A minibinder for the bicupin YhaK

The surface of YhaK covered by this binder was a broad, largely hydrophobic face of β-strands, bordered by an exposed strand edge and a charged loop. YhaK is a redox-sensitive bicupin of the Pirin superfamily, here from Bacteroidota. The structures and outcomes below all came from structure prediction, and no binding was measured.

Target sequence: MFPNKRNVTPRYDQQTFRAEERRNQFQQILSPDPTDAGVWIHQDAWFHLADFEAGFAADYQVKKSGNGVYVFVLEGDATVGGQALHRRDGLGLWDTDGFTVQATSNARLLLMEVPMSL

Starting binder, 72 residues: RINIFKYRDDDIPMNKPKDSLEEIFEEAFPALIELMRYLEDNDDDDEEDLKFFMKFVSSAAYQAFQLLSSSL

Backbone model:
């Protein structure tokens, strides 16, 4: 089956981030390791996408001790670290090794793990 | 113990459909910028760790956005 788009050849010039790889799991899309999945960055940062179906829950594990994670809800509703979030809510979490993400409706989340200043 | 900061900017219009990583970051990045402005304008003296944290988030998101926007 061939794409039929007028002005775009998107899949030849960028990494492929298929949606099935984020259904009910965390898809890594950015990391500091150039051999890992996702865009390479020189910081100790990891970005993930997640498309969780309503009722699904999983734990996010902080990749580097001392990092914080900013979670942004793109679609739907979820609890993150016990906090209820709705579409366009953002939540920063730090001083932890991980936290639970549970979708309360079909949800899409962006998780951005980055260093803390101290 | 988890330190938590929750923020929503309700003045931003409803998002467009998000099918690509570029579109996802185009929605997320303006929200990060508005949060940074809020923290600078309404800074509690005890929120310096959050301010640095959000600077790191914004820097990494900007780099990711630039890399993903270079589709041509």
């Amino acid at each position: 089956m061939f794409p039929n788009k007028r002005n775009v050849t998107p899949r030849y010039d960028q990494q492929t981030f298929r949606a099935e790889e984020r259904r009910n799991q965390f898809q890594q899309i950015l990391s500091p390791d150039p051999t890992d999945a996702g865009v390479w960055i020189h910081q100790d940062a990891w970005f993930h996408l997640a498309d969780f179906e309503a009722g699904f829950a999983a734990d996010y594990q902080v990749k580097k001790s001392g990092n914080g994670v900013y979670v942004f809800v793109l679609e739907g509703d979820a609890t993150v670290g016990g906090q209820a979030l709705h579409r366009r809510d953002g939540l920063g979490l730090w001083d932890t090794d991980g936290f639970t993400v549970q979708a309360t409706s079909n949800a899409r989340l962006l998780l951005m793990e980055v260093p803390m200043s101290l | 113990r988890i330190n938590i900061f929750k923020y929503r900017d309700d003045d931003i219009p409803m998002n467009k459909p998000k099918d690509s990583l570029e579109e996802i970051f185009e929605e997320a990045f303006p929200a990060l910028i508005e949060l940074m402005r809020y923290l600078e304008d309404n800074d509690d003296d005890d929120e310096e760790d959050l301010k640095f944290f959000m600077k790191f988030v914004s820097s990494a998101a900007y780099q990711a956005f630039q890399l993903l926007s270079s589709s041509l």

The binder's N-terminal strand paired with the target backbone at G90, G92 and W94. The loop that followed ran past target R87, R88 and D89, and two helices lay across target F47, Y70, F72, M112 and V114. Every substitution was in the binder, and each variant was built from and compared with the incumbent, the best design so far.

The first variant combined I4M, A60V and A64L. In the strand, I4 had touched target Q83 and L91, while both alanines faced target F47 from the second helix. By the model, this variant was more likely to bind, and it became the incumbent. M4 extended its reach to target G81 and L93. V60 and L64 kept F47 and both gained target L30, with V60 also meeting A45. The larger side chains probably filled hydrophobic space left open before, though their separate contributions were unknown.

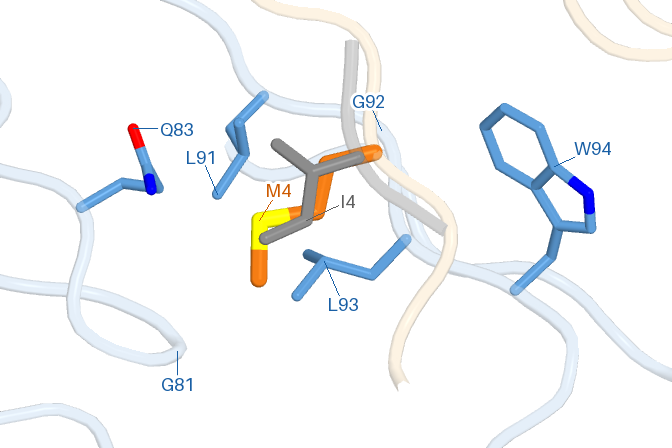
I4M beside target Q83, L91 and L93, with the old side chain gray, the new one orange and target residues blue. Each close-up shows one of several predicted models, with close polar atoms joined by dashes; the text goes by what most predictions agree on, which may be fewer bonds.

Next came Y7W, R8K and L72Q. Y7 had made a backbone hydrogen bond to target G90, R8 had bonded to the backbone of target R87 and formed a salt bridge with D89, and L72 had no stable partner. The predicted likelihood of binding fell, so the incumbent stayed. The binder shifted, losing the G90 bond and the D89 bridge, and Q72 only grazed target F17 and R18. The bulky tryptophan may have unsettled the end of the strand.

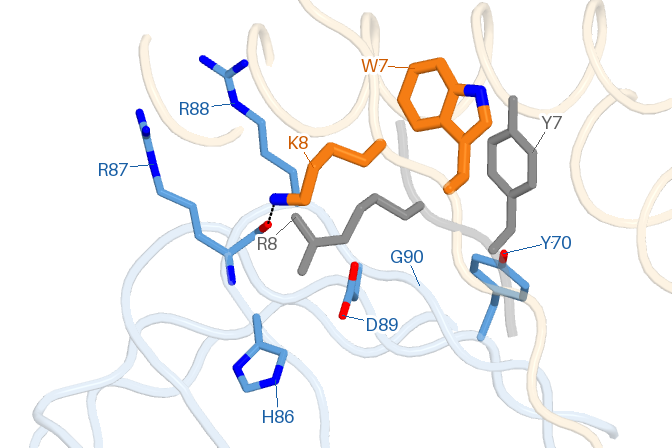
R8K and Y7W near target R87, R88, D89 and G90.

D19S, F52L and L68E followed. F52 had rested on target M116, S117 and L118, whereas D19 only brushed target R22 and R108, and L68 target Y12. The model judged this variant far less likely to bind. It found no reliable placement for the binder, so new contacts could not be read. Losing the ring against the target's C-terminal tail was one plausible cause.

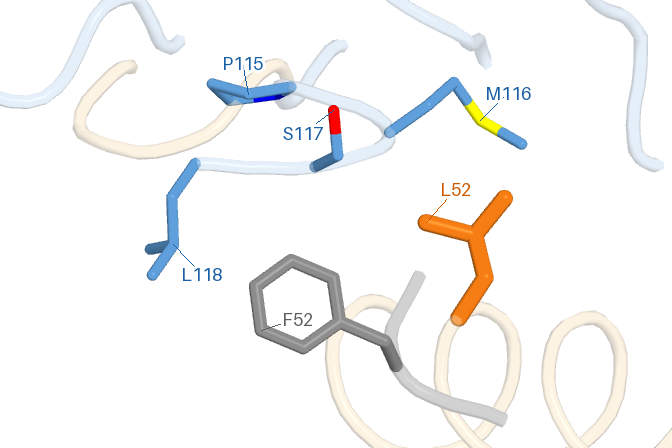
F52L laid onto the earlier design's pose, beside target M116, S117 and L118.

Another variant paired N3Q with D19Y. N3 had bonded backbone to backbone with target W94, leaned against it and hydrogen-bonded to D95; D19 lay loosely near target R22 and R108. Binding became far less likely in the prediction, with no dependable pose. The contacts did not explain so large a drop, although both variants that removed the acid at position 19 fared badly.

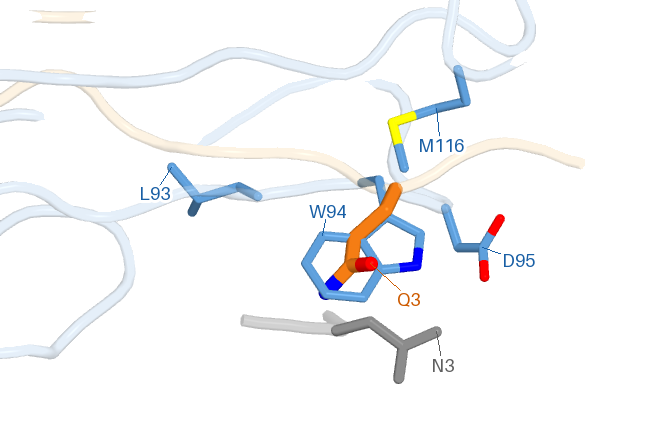
N3Q laid onto the earlier design's pose, near target W94 and D95.

Y7R, F53Y and S70W were then made together. Y7 had paired with target G90, F53 had nestled among target G68, V69, Y70, V114 and M116, and binder S70 had no regular contact. This combination was far less likely to bind, by the model, and its position was uncertain. An added hydroxyl may have been costly in the snug, mostly nonpolar site around F53, but the strand had changed too.

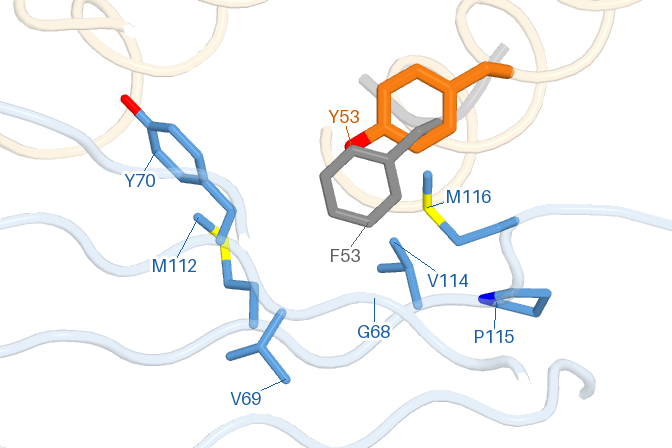
F53Y among target G68, V69, Y70, V114 and M116.

The next set was L21M, E27V and L50N. L21 had contacted target F17, I29 and L49. E27 had lain against target L74, near the like charge of E75, and formed a salt bridge with R88, while L50 had covered target W94. The modelled chance of binding dropped steeply, and no trustworthy complex emerged. Removing a salt bridge and putting a polar amide against tryptophan could each have contributed.

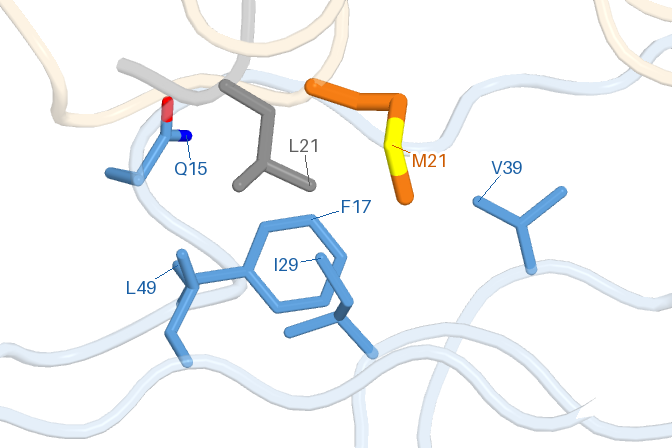
L21M near target F17, I29 and L49.

N3K, R8K and F53L replaced the asparagine at target W94 and D95, the arginine at target R87 and D89, and the ring between target Y70 and V114. The model rated the result far less likely to bind and could not place it with confidence. Leucine may have underfilled the space occupied by F53, though the lysines prevented a clean test.

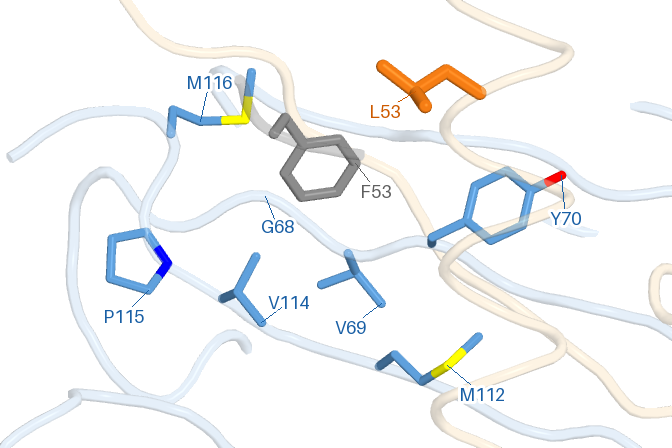
F53L laid onto the earlier design's pose, among target Y70, V114 and M116.

In the variant with F5M, Q63E and L67Y, the old F5 had paired with the backbone of target G92 and lain against W94. Q63 had only skimmed target I41, and L67 had no lasting contact. The design was less likely to bind, according to the model. Y67 reached target V39 and E63 remained marginal, but M5 lost both partners. That suggested the ring had helped hold the strand in place.

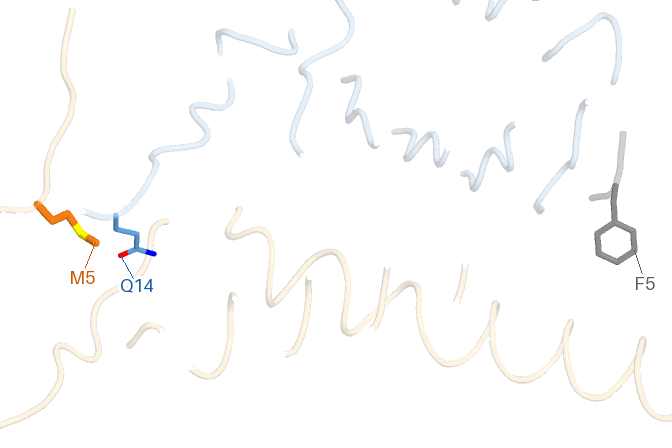
F5M with the old binder laid onto the new pose, and target Q14 drawn.

M4A, A28V and F53V came next. M4 had spanned target G81, Q83, L91 and L93, A28 had sat against target F72, and F53 had occupied its site beside target Y70. Predicted binding was far less likely, with no convincing arrangement of the chains. The smaller residues at 4 and 53 probably left gaps, while valine may have crowded F72.

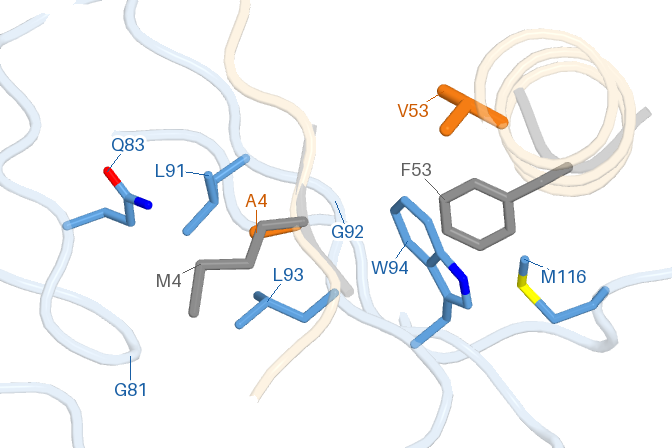
M4A and F53V with target L91, L93, W94 and M116.

K6L and P13V altered the strand and the loop after it. K6 had hydrogen-bonded to the backbone of target A84 and touched L85, D89 and L91; P13 had rested on target R87 and R88. The model found this variant more likely to bind, making it the incumbent. L6 kept only L91 and V13 just brushed R87, while binder I12 regained R88 and binder D9 lost its salt bridge there. These contacts did not readily explain the gain, though leucine may have suited the nonpolar L91 better than lysine.

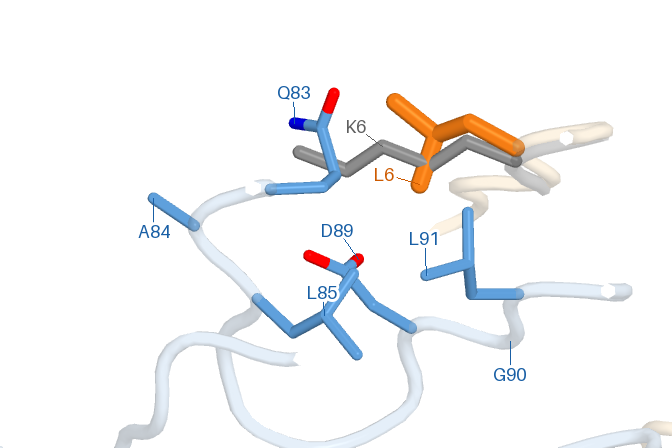
K6L beside target A84, L85, D89 and L91.

N3K and R8K were then tried with K18Y. N3 had still engaged target W94 and D95, R8 had bonded to target A84 and D89, and K18 had made a backbone hydrogen bond with target R108. By the model, this variant was far less likely to bind, and it had no reliable pose. Tyrosine can make the same backbone bond, so any harm from K18Y may have come through the shape of the loop.

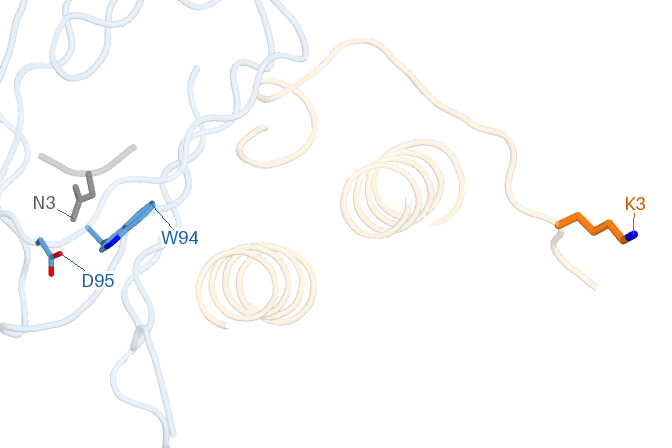
N3K laid onto the earlier design's pose, beside target W94 and D95.

A related variant carried N3K, F5I and K18Y, at positions that had contacted target W94 and D95, G92 and W94, and R108, respectively. Its computed prospects of binding were far lower, and the binder could not be located with confidence. Losing the ring against W94 offered one explanation and the altered loop another.

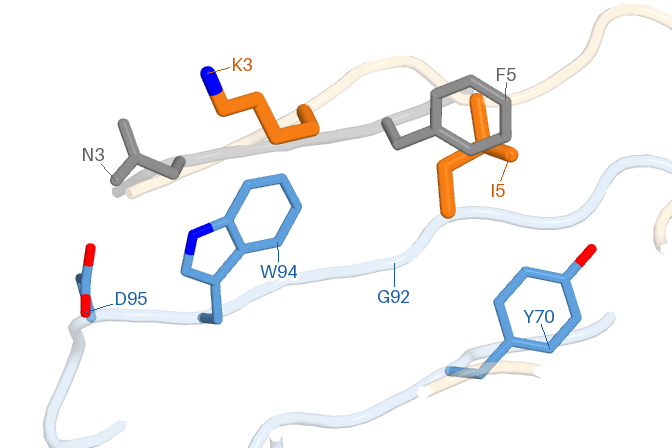
N3K and F5I laid onto the earlier design's pose, near target G92, W94 and D95.

M4N, L6V and M14D changed three hydrophobic residues. M4 had touched target G81, L91 and L93, L6 target L91, and M14 target L74, R87 and R88. The prediction made binding less likely. N4 and D14 had no persistent partners, V6 only grazed target D89, and binder N3 lost its backbone bond to target W94. The strand seemed to loosen without its nonpolar cover over L91 and L93.

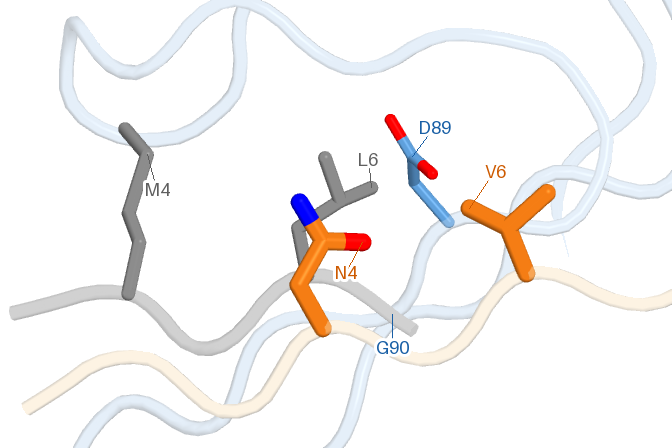
M4N and L6V with the old binder laid onto the new pose, near target D89 and G90.

F5I was next paired with S71L. F5 had held target G92 and W94, while S71 had lightly touched target T9, P10 and D13. This variant was far less likely to bind in the model, which gave no dependable complex. Given the earlier changes at position 5, suspicion fell on the loss of phenylalanine.

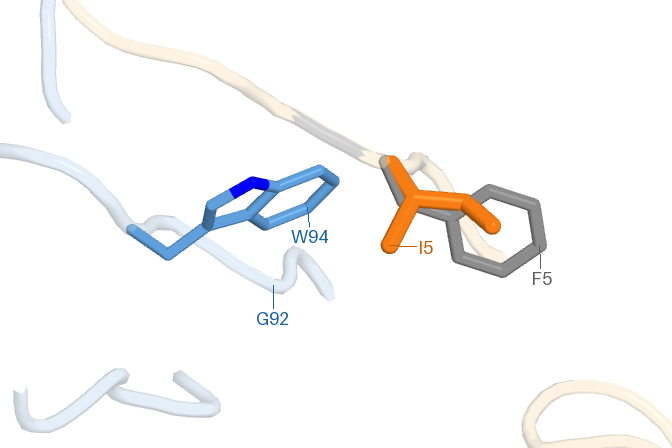
F5I beside target G92 and W94.

L35R, F56L and S71F changed both helices. L35 had lain on target Y70, F56 on target Q43, V114 and P115, and S71 loosely by target T9, P10 and D13. Binding was more likely, by the model, and this variant took over as incumbent. R35 hydrogen-bonded to target Y70 and the backbone of R88 and lay against F72, despite R88's nearby positive charge. L56 kept V114 and P115, F71 met target P10 and Y12, and binder D9 recovered its bridge to R88. Arginine's long stem and polar tip plausibly suited this boundary between aromatic and charged surface, though the credit could not be divided.

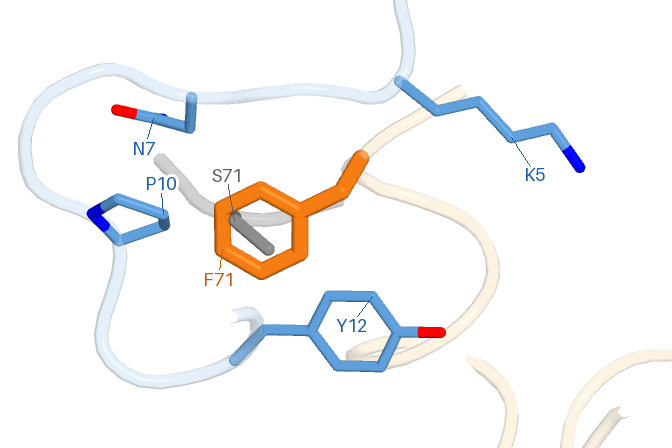
S71F with the old binder laid onto the new pose, near target P10 and Y12.

R1S then accompanied N3K and R8K. R1 had scarcely reached target D95, N3 had bonded to target W94 and D95, and R8 had formed a salt bridge with target D89. The model considered the variant more likely to bind, so it became the incumbent. S1 remained peripheral, K3 kept the W94 backbone bond and lay against D95, and K8 preserved the bridge. Such similar contacts left the gain unexplained. The lysines were evidently acceptable here, pointing to F53L and K18Y in earlier setbacks, although the background had also changed.

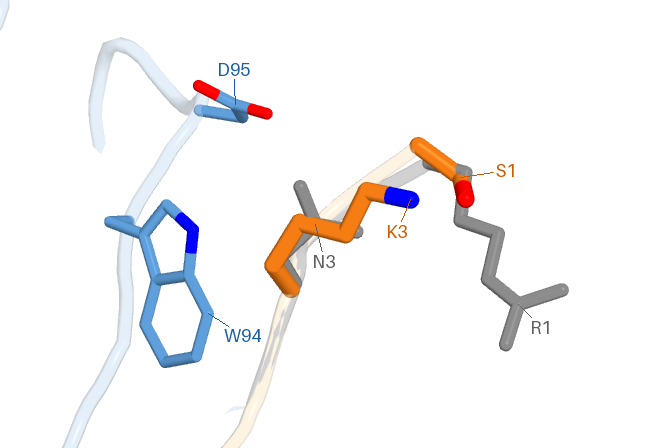
N3K and R1S near target W94 and D95.

F5I and K18Y were combined with S70K. F5 had contacted target G92 and W94, K18 had bonded to target R108, and binder S70 had no consistent partner. The predicted likelihood of binding fell sharply, leaving no credible pose. Both F5I and K18Y had accompanied large losses before, and either could have been responsible.

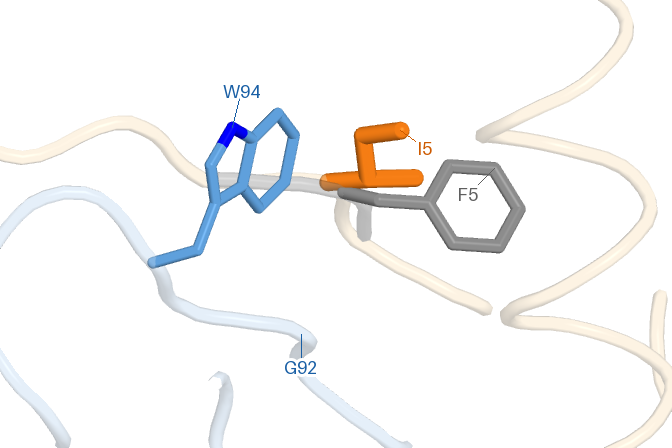
F5I next to target G92 and W94.

D9P, E22L and F52D formed another variant. D9 had made a salt bridge with target R88 and a backbone bond with D89, E22 had no stable contact, and F52 had covered target M116, S117 and L118. By the model it was far less likely to bind, with its placement unresolved. Proline lacks both the charge and the backbone NH of aspartate, and an acid at 52 probably suited the largely nonpolar tail poorly.

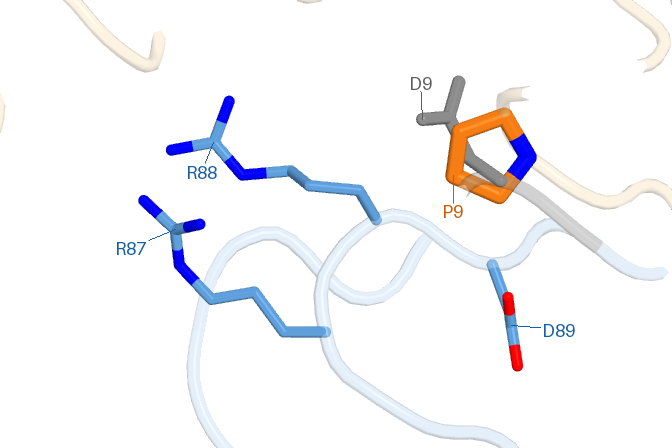
D9P beside target R87, R88 and D89.

The best design overall carried R1S, N3K, I4M, K6L, R8K, P13V, L35R, F56L, A60V, A64L and S71F. It had a confidently predicted interface and was, by the model, far more likely to bind than the starting binder.

Final binder: SIKMFLYKDDDIVMNKPKDSLEEIFEEAFPALIERMRYLEDNDDDDEEDLKFFMKLVSSVAYQLFQLLSSFL

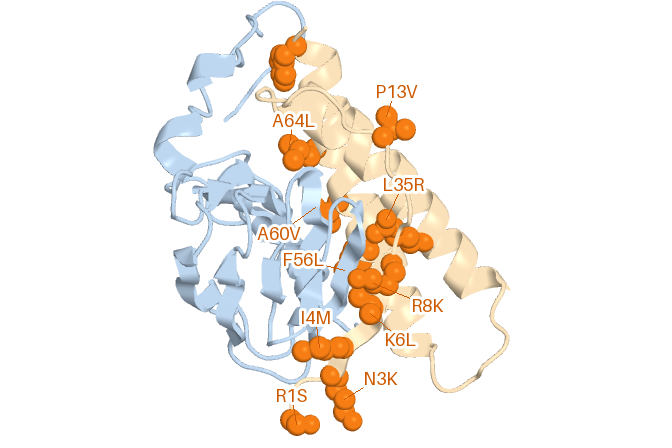
The final complex, with the target pale blue, the binder pale orange and side chains that differ from the start as orange spheres.

For this target, the predictions favored a binder strand paired with target G90, G92 and W94, with methionine at 4 and leucine at 6 over target L91, and phenylalanine at 5 against target W94. Around the charged loop, they favored a base at binder position 8 for target D89, acids at 9 and 27 for target R88, and arginine at 35 reaching target Y70. The helices did best with nonpolar side chains: phenylalanine at 53 beside target Y70 and V114, another at 52 on the target's tail, and valine and leucine at 60 and 64 over target L30 and F47.

The predictions disfavored every variant that replaced binder F5, Y7, K18, D19, F52 or F53, or put a small or polar residue at position 4. Since substitutions always came in groups, these were recurring patterns rather than isolated effects, with F5 and F53 the aromatic residues most consistently worth keeping.